Client: The target is a DUF4333 domain-containing protein from Streptomyces: MLEADASPAAGAAFSEQLEYELRGRTLKMAGAPGATTATCPDGLESSKGTTTTCSVTYDGLKVEWTVRIGDNAAWSDQYVQYEATPNSGILTRDGVARLLYGNYSTMDYALCNDIPAAALVPLNTESKYRCEIVFPGKQPTGYASPVRATEAGPRAA

The starting minibinder is: SRLLTDYLPRGGDPEAQEAADEELFDFMIEQVREEGGDAVDEEEVEQLLRALDRASDAARREAIRDFARAVRERMQ

How does it sit?

Consultant: Binder residues 6 to 10 pair their backbone with target Q78, V80 and Y82, with binder L8 nestled against target F14, L18, E21 and Y82. The binder's first helix covers target W75 and Y79, and its third forms salt bridges with target E21 and K28. All structures and binding effects here are computed, and only experiments could confirm them.

Client: What about binder mutations L8→V, A16→E, A59→E and E73→D? Besides L8's contacts, A16 touches target Q78, A59 grazes target E3, and E73 has no steady partner.

Consultant: Predicted affinity is about unchanged, so the start remains the running best. V8 keeps leucine's contacts, suggesting a smaller branched side chain fits. E16 hydrogen-bonds to target Q78, perhaps offset by repulsion from target D77.

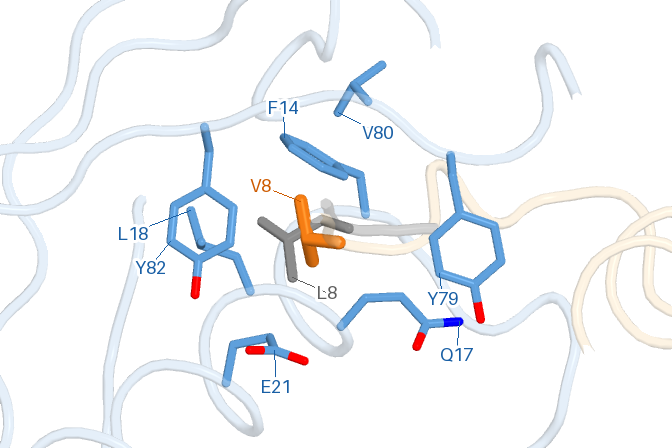
L8→V near target F14, L18 and Y82, with the old side chain gray, the new orange and target residues blue. Here and below, any dashes link polar atoms that lie close in one sampled model; the discussion ignores those that don't recur across predictions.

Client: And Y7→W, Q17→E and E62→F? Binder Y7 lies against target A73, Y79 and Q81, binder Q17 meets target A10 and G11, and E62 brushes target K28.

Consultant: Predicted affinity holds level, and nothing is kept. W7 reaches target W75 and F62 finds target S7 and Y20, but losing binder D66's salt bridge to target K28 may cancel any benefit.

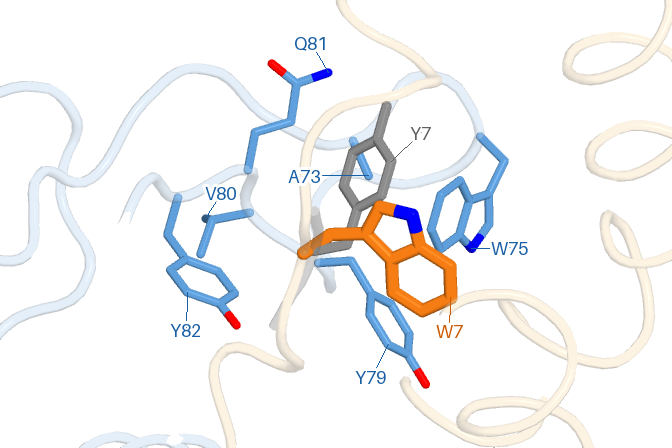
Y7→W beside target W75, Y79 and Q81.

Client: Suppose Y7→W comes with Q31→K and A55→M, at positions lacking steady contacts?

Consultant: Predicted affinity rises, making this the running best. W7 again rests on target W75 and Y79, while K31 and M55 find no steady partner. Since the previous variant also had tryptophan, the contacts don't explain the gain.

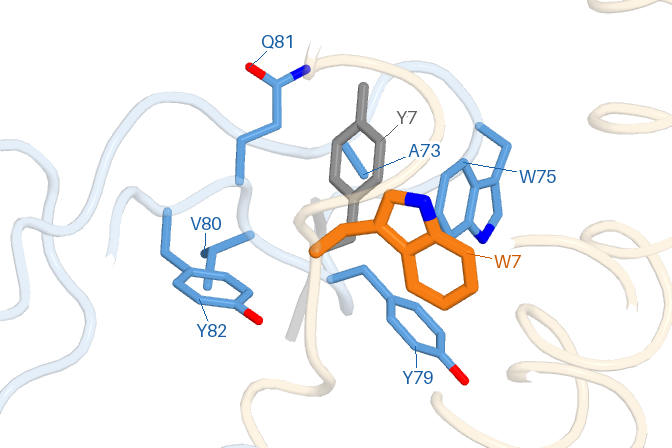
Y7→W amid target A73, W75 and Y79.

Client: What of D6→H, L24→F, F27→Y and E62→F? D6 pairs with target Y82, L24 and F27 in the first helix touch target W75, and E62 now bridges to target K28.

Consultant: Predicted affinity rises sharply, and all four carry forward. H6 keeps the backbone pairing and adds target R25, F24 spans target W75 and Y79, and Y27 stays on target W75. F62 lies across target Y20, E21, G24 and R25, where glycine plausibly leaves room for a ring. Broader aromatic packing may explain this, though no mutation is isolated, and F62 appeared earlier without a gain.

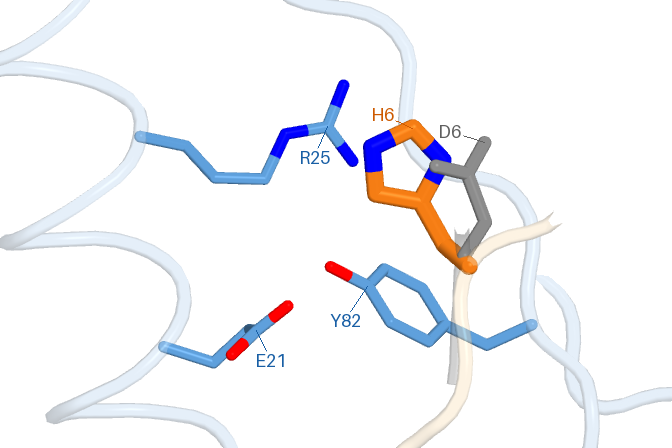
D6→H near target E21, R25 and Y82.

Client: How about D13→E and Q17→Y? Loop residue D13 skims target G11, while binder Q17 hydrogen-bonds to target G11 and Q17.

Consultant: Predicted affinity falls steeply, and the variant has no reliable pose. Tyrosine may be too bulky beside that target loop, but that is conjecture.

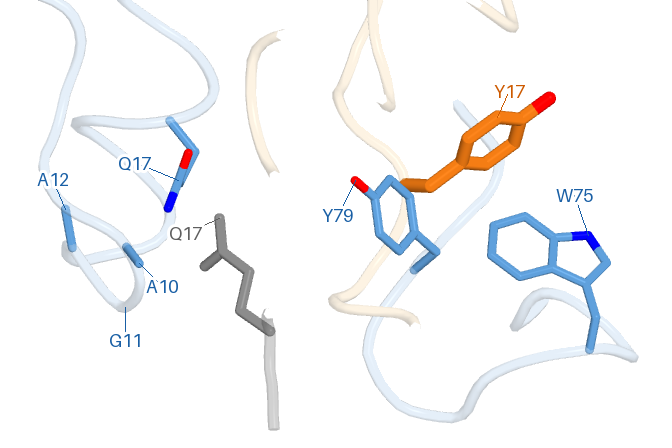
Q17→Y laid onto the earlier pose, near target A10, G11 and Q17.

Client: And S56→D with A59→Q? S56, in a loop, only grazes target S7, as A59 in the third helix does target E3.

Consultant: This becomes the running best, as predicted affinity rises. D56 hydrogen-bonds to target S7 and Q59 to target E3, so longer polar side chains seem to close those gaps.

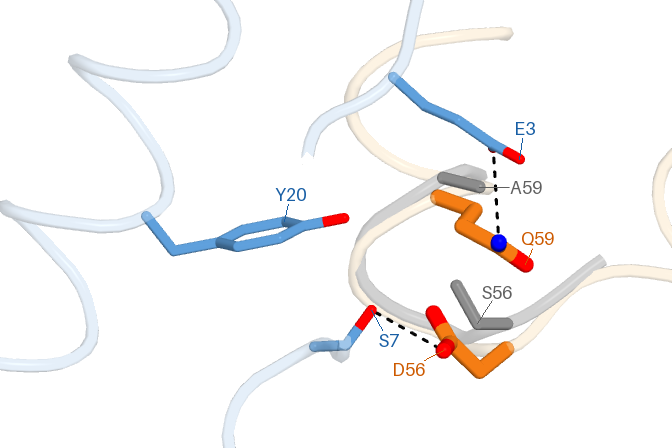
A59→Q and S56→D beside target E3 and S7.

Client: What follows from L8→K, G11→R, E23→I and D56→H? L8 occupies its hydrophobic patch, binder G11 and E23 lightly touch target loops, and D56 bonds to target S7.

Consultant: A large fall in predicted affinity, with no dependable placement. Burying lysine's charge against target F14 and L18 is a plausible cause, though not isolated.

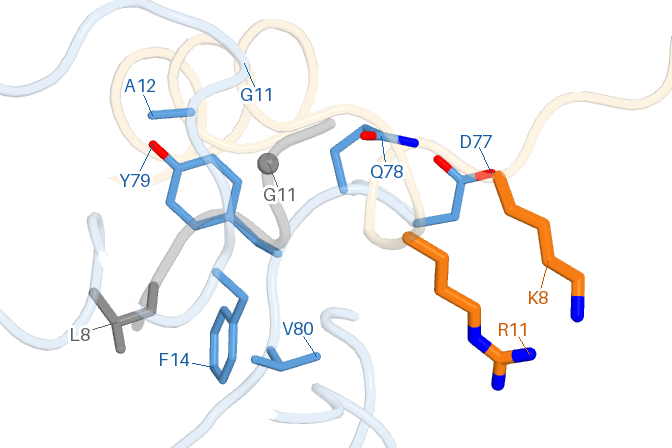
L8→K and G11→R laid onto the earlier pose, near target F14, Q78 and V80.

Client: Consider A20→V, Y27→F and E73→L. A20 sits against target Q78 and Y79, Y27 against target W75, and E73 now pairs with target R155.

Consultant: Predicted affinity falls a long way. V20 adds target S76 and F27 keeps its contact, but L73 loses the salt bridge, and binder R69 ends up near target R155. Repulsion there, or crowding by valine, could be responsible.

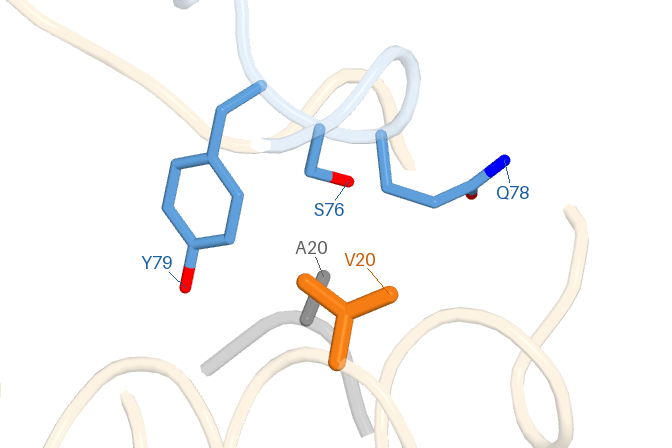
A20→V beside target S76, Q78 and Y79.

Client: What about P9→E, A16→N and D66→Q? P9 contacts target Q17 and Y79, A16 touches target Q78, and D66 bridges to target K28.

Consultant: Predicted affinity falls heavily. No trustworthy pose emerges, so losing proline's rigidity or aspartate's charge is only a possible explanation.

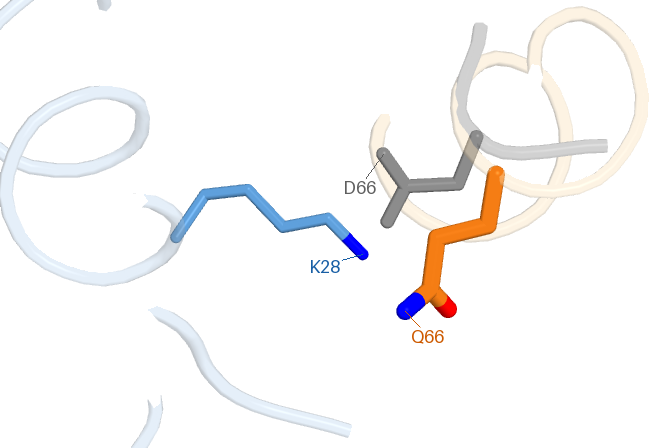
D66→Q laid onto the earlier pose, beside target K28.

Client: And Q17→E with R69→D? Binder Q17 meets target A10, G11 and Q17, and R69 leans on target A152.

Consultant: Predicted affinity stays about the same, so neither is kept. E17 preserves glutamine's contacts. D69 gains a salt bridge to target K28, perhaps balanced by binder F62 leaving target Y20.

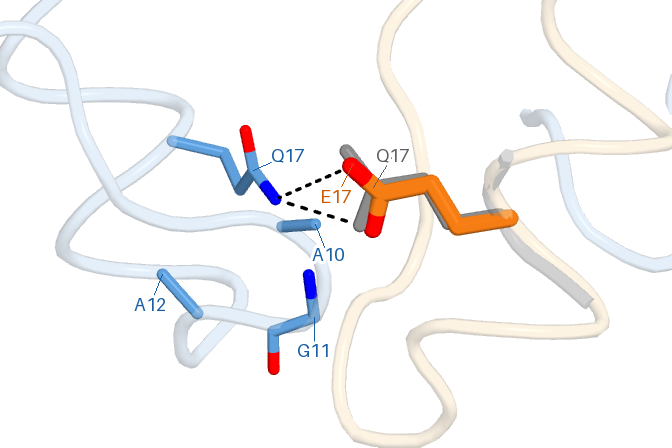
Q17→E near target A10, G11 and Q17.

Client: How do L8→A, A20→N, D21→L and Q59→P fare? L8 and A20 sit as before, while D21 and Q59 hydrogen-bond to target Y79 and E3 respectively.

Consultant: Predicted affinity falls sharply, and the pose shifts. A8 keeps its backbone bond but loses the target helix, while L21 and P59 lose their hydrogen bonds. New contacts, including N20's bond to target S76, apparently cannot compensate.

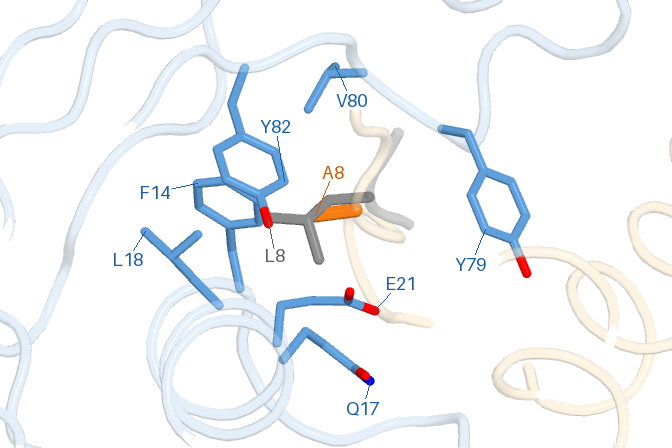
L8→A amid target F14, L18 and Y82.

Client: What about L8→F and A20→S, at the positions facing target F14 and Q78 respectively?

Consultant: The fall in predicted affinity is large, and the placement is uncertain. Phenylalanine may overfill leucine's space, although serine could contribute.

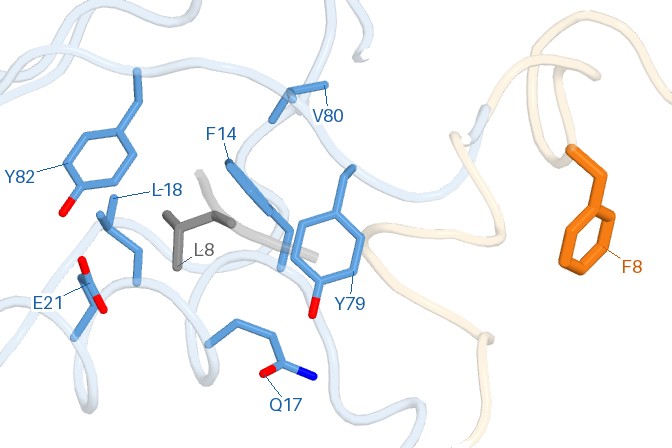
L8→F laid onto the earlier pose, near target F14, L18 and Y82.

Client: And P9→T, D21→M and F62→R? P9 and D21 both touch target Y79, and F62 covers target Y20, E21 and G24.

Consultant: Predicted affinity falls far, leaving no credible pose. Each mutation replaces an interface residue, so the cause cannot be singled out.

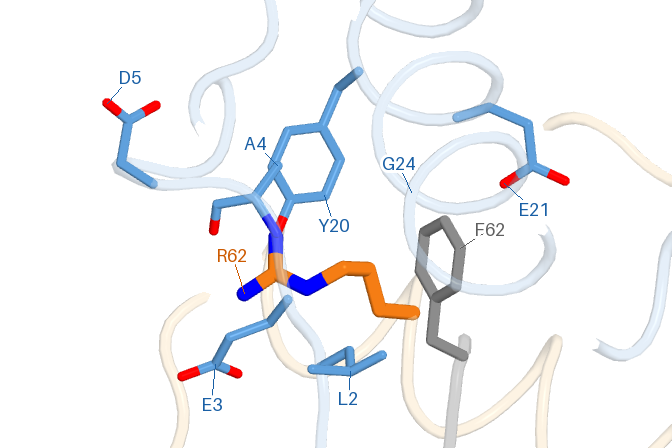
F62→R laid onto the earlier pose, near target Y20, E21 and G24.

Client: Suppose Q17→E and R69→D return alongside R65→Q? R65, in the third helix, forms a salt bridge with target E21.

Consultant: Predicted affinity rises, giving a new running best. E17 and D69 behave as before, Q65 scarcely reaches target E21, and binder A58 and Q59 gain target S7 and M1. The pair alone changed little, so R65→Q makes the difference in this setting, perhaps by letting the helix settle differently.

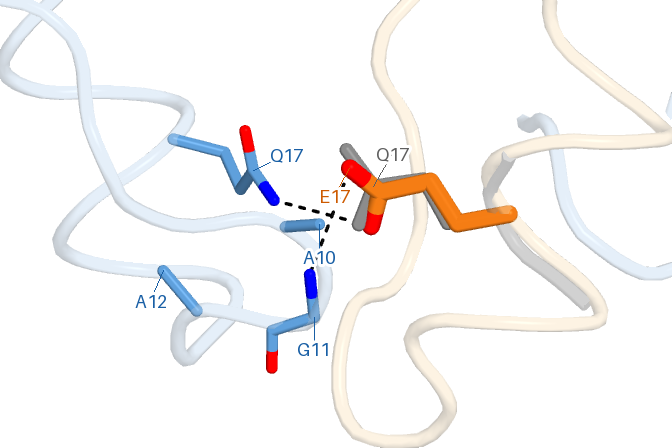
Q17→E beside target A10, G11 and Q17.

Client: What about reverting with W7→Y, F24→L, D56→S and Q59→A? W7 and F24 share target Y79, D56 bonds to target S7, and Q59 now meets target M1, L2 and A4.

Consultant: Predicted affinity falls. Y7 and L24 still touch target W75, but S56 and A59 lose their hydrogen bonds, which may account for part of the decline.

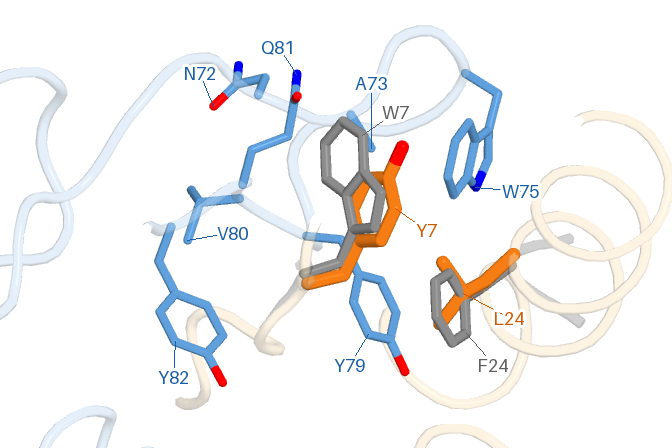
W7→Y and F24→L near target W75, Y79 and Q81.

Client: And T5→K with A70→Q? Loop residue T5 touches target Q81, and A70 has no steady partner.

Consultant: There is little change in predicted affinity, and the running best stands. K5 keeps that contact and Q70 gains none, suggesting tolerant positions.

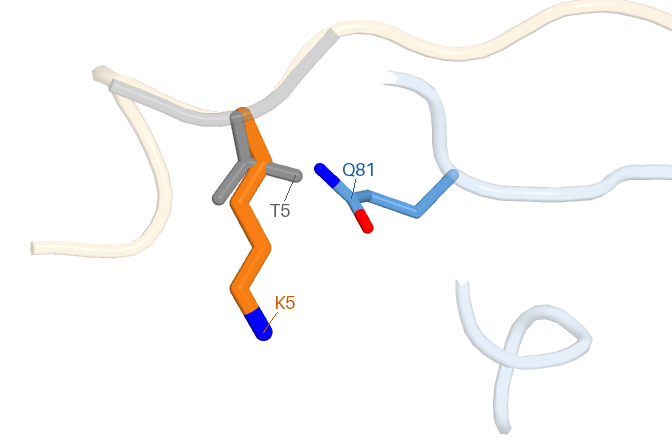
T5→K beside target Q81.

Client: How about D13→N, D21→E and R61→W? D13 brushes target G11 and Q78, while D21 and R61 both hydrogen-bond to target Y79.

Consultant: Here predicted affinity falls. N13 rests on target Q78, and W61 bonds to target E21 while touching target Y79. Both hydrogen bonds to that tyrosine disappear, which probably outweighs the additions.

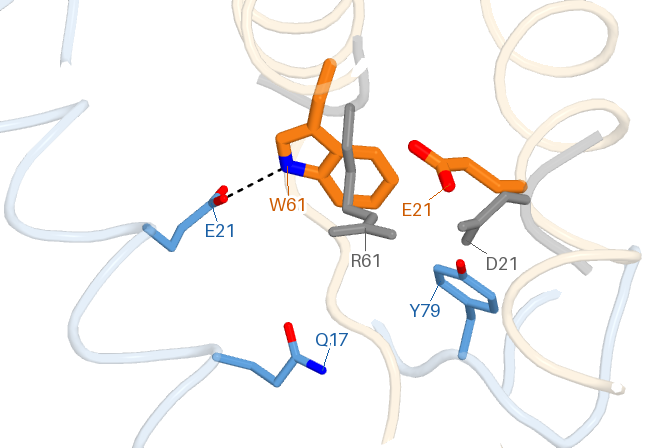
R61→W and D21→E near target Q17, E21 and Y79.

Client: Which design is best overall?

Consultant: The variant that added Q17→E, R65→Q and R69→D, with predicted affinity far above the start. It also carries D6→H, Y7→W, L24→F, F27→Y, Q31→K, A55→M, S56→D, A59→Q and E62→F.

Its sequence is: SRLLTHWLPRGGDPEAEEAADEEFFDYMIEKVREEGGDAVDEEEVEQLLRALDRMDDAQRRFAIQDFADAVRERMQ

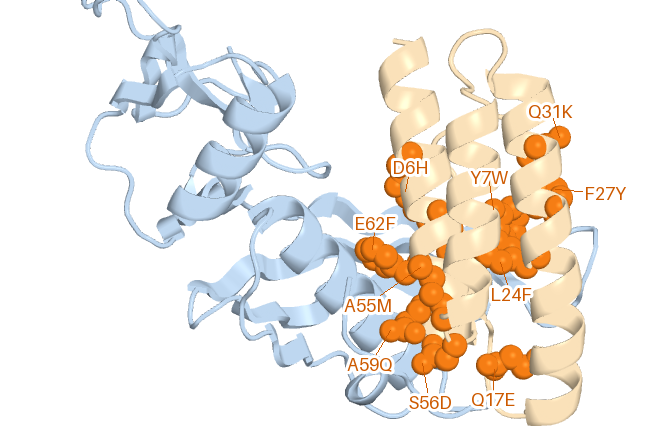
The final complex, with the target pale blue, the binder pale orange and side chains that differ from the start as orange spheres.

Client: So what does this target want?

Consultant: The predictions favor a binder strand paired with target V80 and Y82, carrying a medium, branched hydrophobic residue at 8 and proline at 9, followed by R10 bonding to the target's loops. They favor aromatics at binder 7, 24 and 27 around target W75 and Y79, histidine at 6, and phenylalanine at 62 over target G24. Around this core, binder D21 and R61 hydrogen-bond to target Y79, D56 and Q59 reach the target's N-terminal stretch, and acidic residues at 66, 69 and 73 meet target K28 and R155. In that setting, glutamine is preferred to arginine at 65.

They argue against charged, tiny or aromatic residues at binder 8, tyrosine at 17, and replacing P9, A20 or D21. Those mutations all came with others, so each warning remains an inference.